The starting design is a nanobody that lies against a DUF3219 domain-containing protein from Bacillus, mostly along the target's strands.

Target sequence: MALQIPKYVLNNGLIAENAYAIITNLNGNTTMTIELTLYISKEAFSEERPSIDVRLFDYEPDTSERSYNYHVQGYDYLKTIFPDAIHAE

Starting binder: EVQLVESGGGLVQPGGSLTLSCAASGFTVSDHLIAWYRQAPGKKRELVAYIKKDGGTNYMDSVKGRFTISRDNAKNSVYLQMNSLRAEDTAVYYCAKRDDSERNGEYTPRLYWGQGTLVTVSS

Here is the predicted structure of the unmutated complex.
Amino acid sequence: MALQIPKYVLNNGLIAENAYAIITNLNGNTTMTIELTLYISKEAFSEERPSIDVRLFDYEPDTSERSYNYHVQGYDYLKTIFPDAIHAE
Amino acid sequence: EVQLVESGGGLVQPGGSLTLSCAASGFTVSDHLIAWYRQAPGKKRELVAYIKKDGGTNYMDSVKGRFTISRDNAKNSVYLQMNSLRAEDTAVYYCAKRDDSERNGEYTPRLYWGQGTLVTVSS
């Protein structure tokens, strides 16, 4: 499970088109911290090439009546940050 | 000018201990999430531990019970106490600050990195 981000802006202002973004760490309790690792492509990830960026996000999980897993919630939260992102495998 | 300066790396035998320091300038460490990452030769940079603004801490499973992250606000510094070191802990260790500001109306927290300090665990 991952996201494809059509236009990812790097710290230096360059744009990575169709960046492959995957949660590489997810930890927490009442607040979850996402490590999101970005690659220039899915192939770059699969071939173990260097990532182009890494970021940490916090989100508040829904722990009420749902059996919703925290990775799914994490990707749902990330789509609020990257609204043009789509699911990728 | 925002700066993070790591120190305390060195050569240590398996089972030994080291304390890494991350001295911050240009910002207040308690206002940010501060993380330790490491990168072993030929491997990807990986998250080791972090401390949040409220003091909450988290660790990767392979270091739980051996490493402790802490913060000293008076010295504007974050520390990584590493005990029971193993050969697999050999890496360059980086501290990083999360910037929670918005840019162009978009919240996209970035990491700002120090230069790193080398830890070698070898017989």

Numbering runs sequentially along each chain, not by an antibody scheme, and residues are the binder's unless marked as the target's. Framework residues Y37 and L47 meet target E35, CDR2 reaches target N27, T31 and T33, and CDR3 runs along target V54 to D58. All structures and binding outcomes here are computed, not measured. Each mutant is made from, and compared with, the best design so far, called the template.

Problem 1. G105 has no lasting contact with the target, and P109 rests on target F57. After G105E/P109G, does the binder attach better?

Solution. Yes, it is predicted to attach better, and this mutant becomes the template. G109 forms a backbone-to-backbone hydrogen bond with target L56, T108 now lies against target F57, and E105 grazes target R55, T80 and I81. Proline has no backbone NH to donate, so replacing it may let the loop pair with the target strand, though neither change is tested alone.

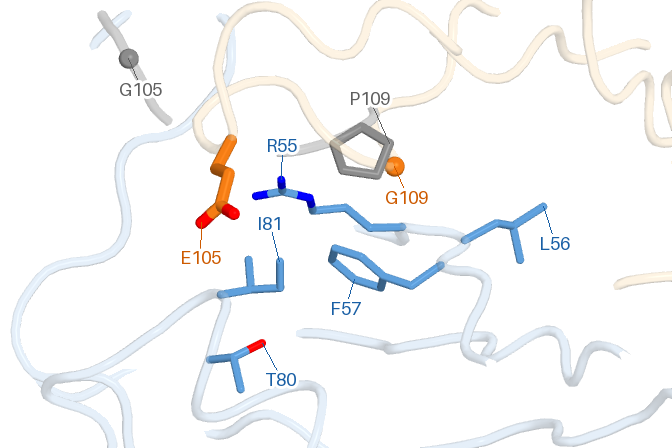
G105E/P109G by target R55, L56, F57, T80 and I81, with old side chains gray, new ones orange and target residues blue. The close-ups each come from a single predicted structure, whose polar contacts are dashed; only those that persist from model to model count as bonds in the text.

Problem 2. Y107 brushes target R55, and G109 bonds to the backbone of target L56. True or false: Y107P/G109N binds less tightly than the template.

Solution. True, predicted binding is weaker. N109 keeps the backbone bond and contacts target L56 and F57, while P107 bonds through its backbone to target R55 and touches target I81. T108, however, loses target F57, so a side chain at 109 may be displacing its neighbor.

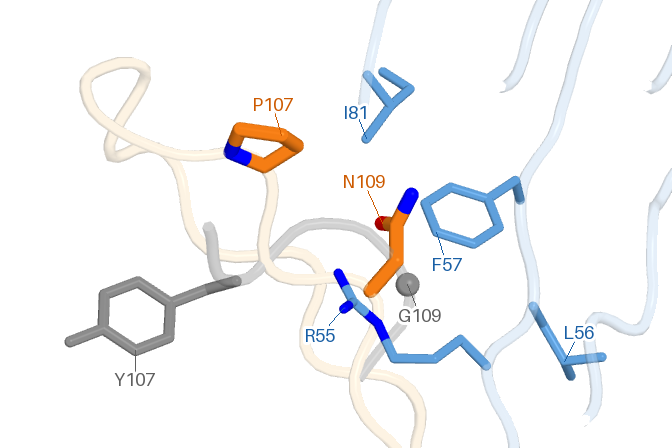
Y107P/G109N beside target R55, L56, F57 and I81.

Problem 3. L33 in CDR1 lightly touches target T33 and L56, and Y50 in CDR2 leans on target T33 and hydrogen-bonds to it. Would I regret ordering L33M/Y50I?

Solution. Not really; predicted binding is about the same, and the template stays. Both new side chains sit against target T33, M33 also meets target L56, and the Y59 backbone bonds to target N27. These gains may offset the lost hydrogen bonds from Y50 and K52 to target T33.

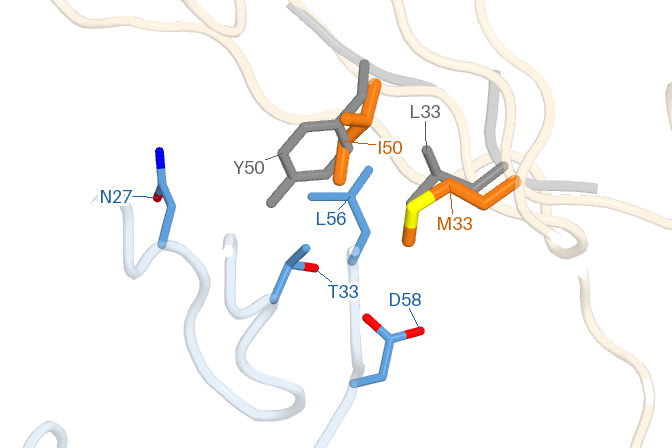
L33M/Y50I with target N27, T33, L56 and D58.

Problem 4. A35 in CDR1 just reaches target L56, while R98 in CDR3 lies against that leucine and forms a salt bridge with target D58. Does A35Y/R98Y improve attachment?

Solution. No, the mutant is predicted to attach far less well. It has no reliable bound structure, so its contacts are unknown. Two bulky rings may crowd target L56, and neither supplies a positive charge for target D58.

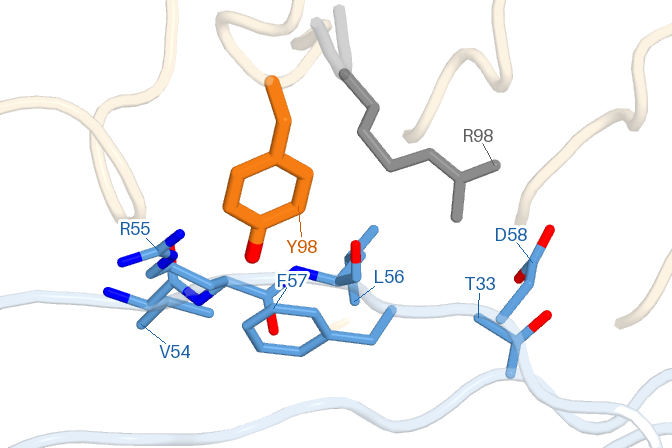
R98Y laid onto the template's pose, near target T33 and V54 to D58.

Problem 5. A35Y/R98S replaces the same two neighbors of target L56, this time with a small residue facing target D58. True or false: it binds less tightly than the template.

Solution. True, far less tightly in the prediction, and again its placement is uncertain. Serine does not rescue the pair, which leaves tyrosine at 35, the missing arginine, or both as plausible causes.

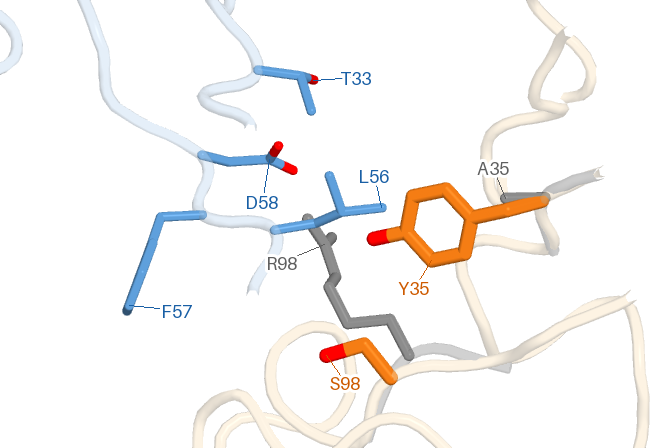
A35Y/R98S laid onto the template's pose, near target T33, L56, F57 and D58.

Problem 6. R98 pairs with target D58. R110 forms a salt bridge with target D53, hydrogen-bonds to target N11 and the target V9 backbone, and lies against the like-charged target R55. Is R98K/R110W an order I would regret?

Solution. Probably; computed binding gets much worse. K98 keeps the salt bridge and touches target L56 and F57. W110 rests on target L10 and N11 but loses the arginine's polar bonds, and D100 now sits near the like-charged target D58. Both effects probably hurt, although the lysine may share the blame.

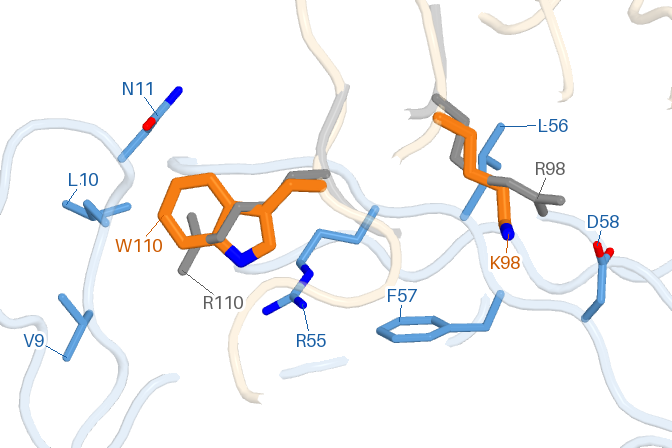
R98K/R110W among target V9 to N11 and R55 to D58.

Problem 7. T108 touches target F57 and bonds through its backbone to target R55, while R110 links target V9, N11 and D53. Does the binder attach better after T108Y/R110Q?

Solution. No, it is predicted to attach about as before, so the template is kept. Y108 retains the threonine's contacts and adds a hydrogen bond to the backbone of target D58. Q110 keeps only the bond to target N11. A gain at 108 may be cancelling a loss at 110.

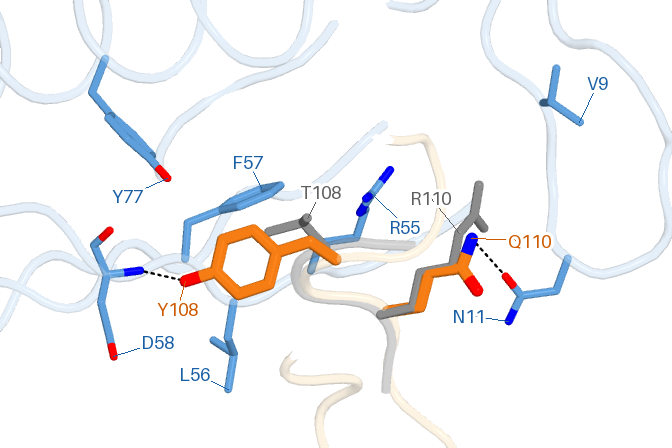
T108Y/R110Q with target V9, N11, R55 to D58 and Y77.

Problem 8. N58 in CDR2 hydrogen-bonds to target N27, and L111 in CDR3 nestles against target V54 and L56. True or false: N58S/L111K weakens binding.

Solution. True, and the predicted loss is large, with no dependable bound arrangement. Placing a charged lysine against two hydrophobic side chains is a likely cost, and the shorter serine may also fall short of target N27.

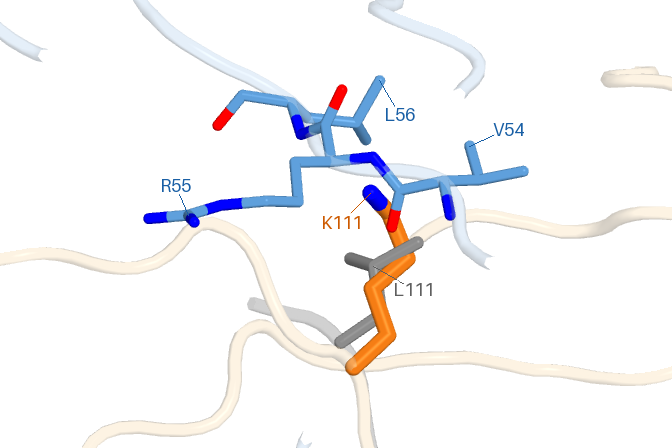
L111K laid onto the template's pose, beside target V54, R55 and L56.

Problem 9. N58 contacts target N27, and R98 spans target L56 and D58. As far as binding goes, would I regret N58Y/R98F?

Solution. Probably; binding is expected to be far worse, and the complex cannot be modelled with confidence. Phenylalanine could suit target L56 but cannot form the salt bridge to target D58. The effect of the larger residue at binder position 58 cannot be separated out.

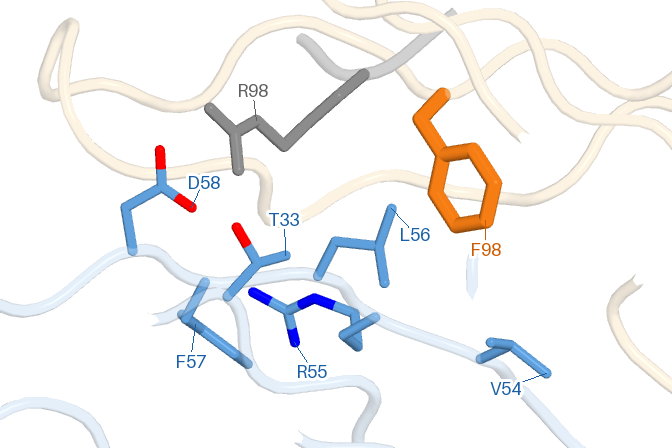
R98F with target T33 and V54 to D58.

Problem 10. R110 bonds to target V9, N11 and D53, and L111 covers target V54 and L56. Could you say whether R110I/L111G attaches better than the template?

Solution. No, predicted attachment is much poorer, and no trustworthy pose emerges. Isoleucine cannot make the arginine's polar bonds and glycine has no side chain to bury, so the mutant probably gives up adjacent anchors together.

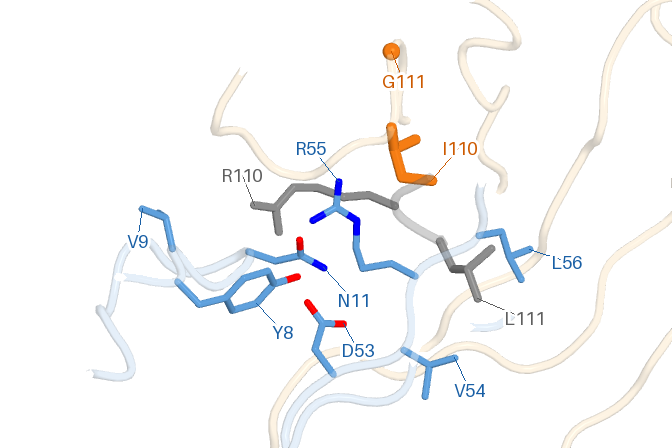
R110I/L111G near target Y8, V9, N11 and D53 to L56.

Problem 11. K52 in CDR2 hydrogen-bonds to target T33 and the backbone of target T31, and G109 pairs with target L56. True or false: K52F/G109M binds less tightly.

Solution. True, far less tightly by prediction, with no clear binding position. Phenylalanine lacks the lysine's hydrogen-bonding group, and methionine may be too large where the loop meets the target strand. Either could account for the drop.

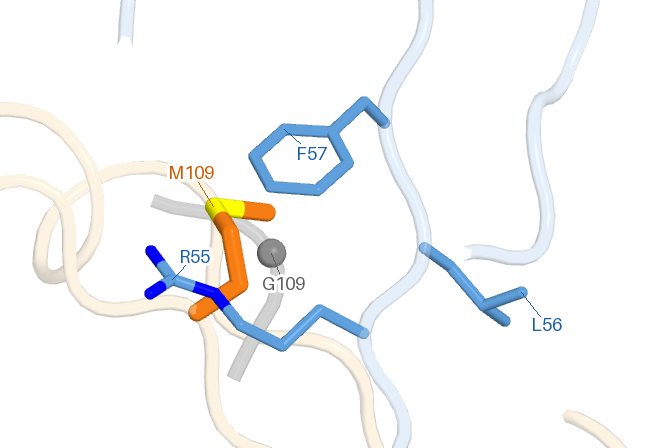
G109M laid onto the template's pose, by target R55, L56 and F57.

Problem 12. Y50 hydrogen-bonds to target T33, as G109 does to the backbone of target L56. Would I be sorry to have ordered Y50H/G109A?

Solution. Probably; modelled binding gets worse. H50 still touches target T33 and A109 meets target L56 and F57, but those hydrogen bonds disappear, as does the one from K44 to target Y39. T108 loses target F57, as it does in the mutant carrying G109N, hinting that even a methyl group at 109 disturbs the loop.

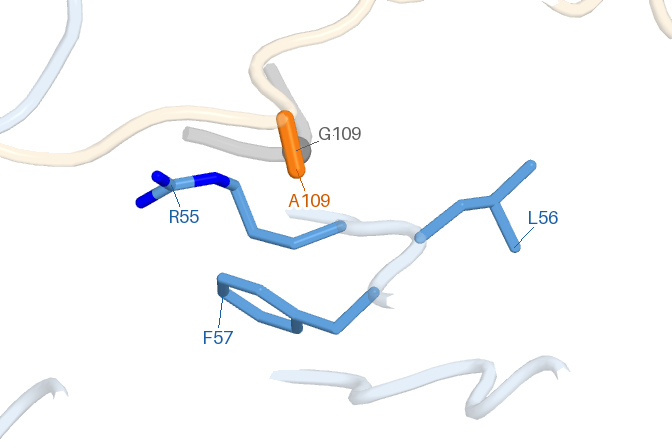
G109A beside target R55, L56 and F57.

Problem 13. K52 bonds to target T31 and T33, and R110 to target V9, N11 and D53. Does the binder hold on better after K52T/R110Q?

Solution. No, it is predicted to hold far less well. The binder shifts, T52 merely rests on target T33, and Q110 has no stable partner. Since R110Q is tolerated alongside T108Y, the difference may reflect the loss of K52, the absence of a compensating Y108, or both.

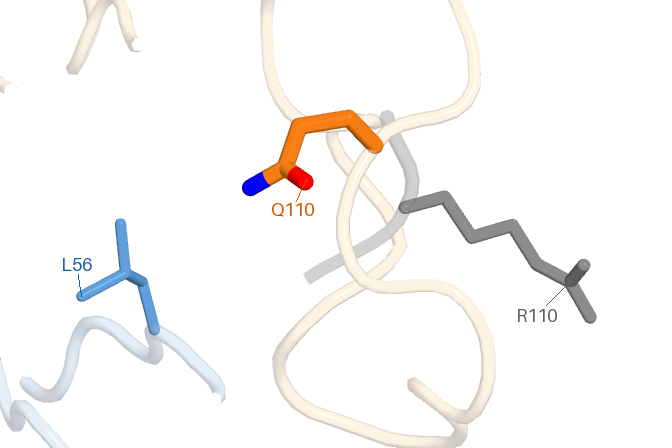
R110Q near target L56, with the template binder laid onto the mutant's pose.

Problem 14. Y50 bonds to target T33, and L111 sits against target V54 and L56. True or false: Y50N/L111T binds less tightly than the template.

Solution. True; computed binding falls steeply, and the bound geometry is unresolved. Both replacements are smaller and polar, so they probably cover the target poorly. The tolerated mutant carrying Y50I suggests that tyrosine itself is not essential at 50.

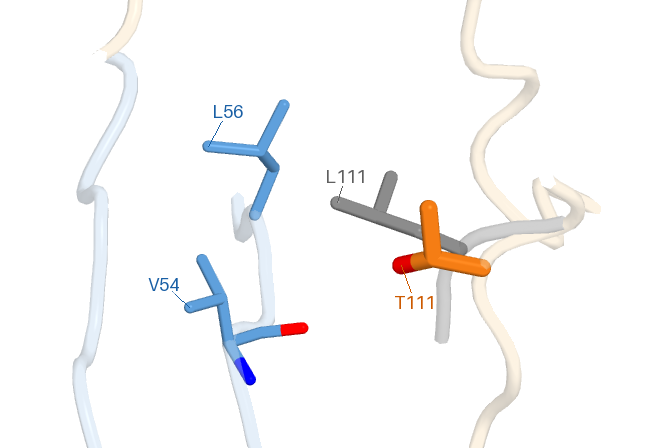
L111T laid onto the template's pose, next to target V54 and L56.

Problem 15. S101 in CDR3 makes no consistent contact, while T108 meets target R55 and F57. Is S101D/T108Y something I would regret ordering?

Solution. No, it improves predicted binding and becomes the template. D101 likewise finds no steady partner. Y108 keeps the old contacts and again hydrogen-bonds to the backbone of target D58, now with R110 intact. The tyrosine's longer reach is the likelier explanation, though an indirect effect of D101 is possible.

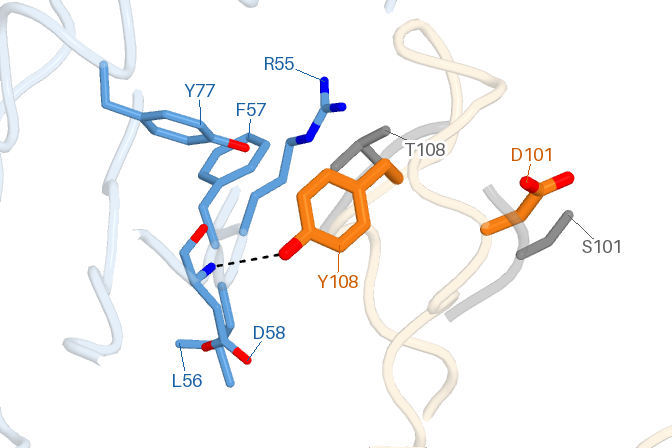
S101D/T108Y with target R55 to D58 and Y77.

Problem 16. R98 engages target L56 and D58, and the E106 backbone bonds to target R55. Does R98A/E106Y attach better than the new template?

Solution. No, it is predicted to attach less well. A98 only skims target L56 and loses the salt bridge. Y106 keeps the backbone bond and reaches target V9, and Y108 gains contacts with target Y77 and I81, but these apparently cannot make up for the arginine.

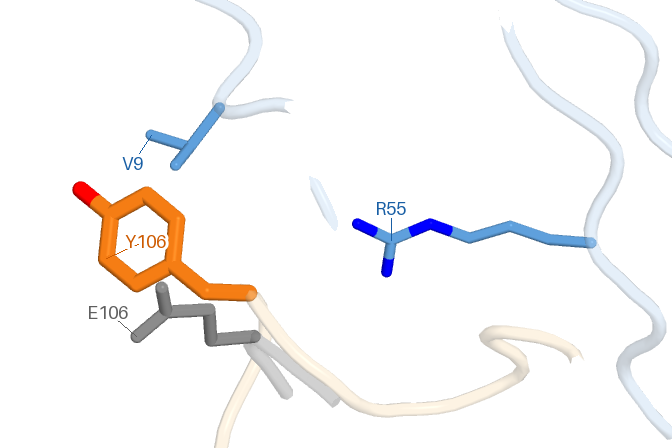
E106Y beside target V9 and R55.

The best design overall is S101D/G105E/T108Y/P109G, which has a confidently modelled interface and is predicted to bind far better than the start.

Final binder: EVQLVESGGGLVQPGGSLTLSCAASGFTVSDHLIAWYRQAPGKKRELVAYIKKDGGTNYMDSVKGRFTISRDNAKNSVYLQMNSLRAEDTAVYYCAKRDDDERNEEYYGRLYWGQGTLVTVSS

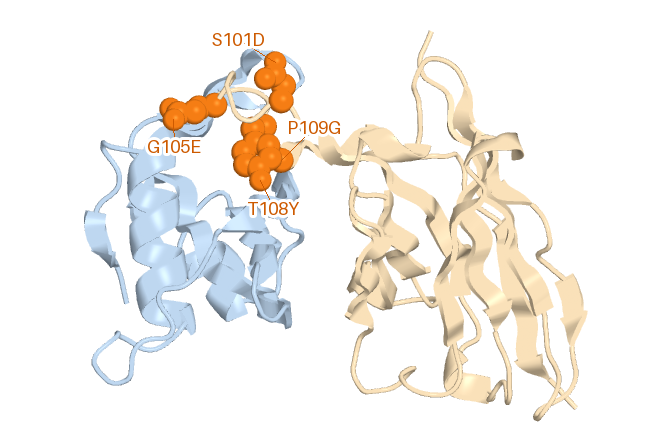
The whole final complex, with the target pale blue, the binder pale orange and side chains that differ from the start as orange spheres.

The predictions favor a CDR3 that lies closely along the target strand from V54 to D58. The backbones of E105, E106 and Y108 bond to target R55, glycine at 109 pairs with target L56, and tyrosine at 108 covers target F57 while reaching the target D58 backbone. On either side, they favor arginines at 98 and 110, facing target D58 and D53, and a hydrophobic leucine at 111 over target V54 and L56. Elsewhere they favor lysine at 52 to bond with target T31 and a sizeable side chain at 50 over target T33, while the unvaried Y37 and L47 hold target E35.

Because the changes come in pairs, these preferences are inferences. With that caution, the predictions argue against proline or other side chains at 109, small or charged residues at 111, tyrosine at 35 combined with loss of R98, and trading the polar bonds of K52, R98 or R110 for hydrophobic contact alone.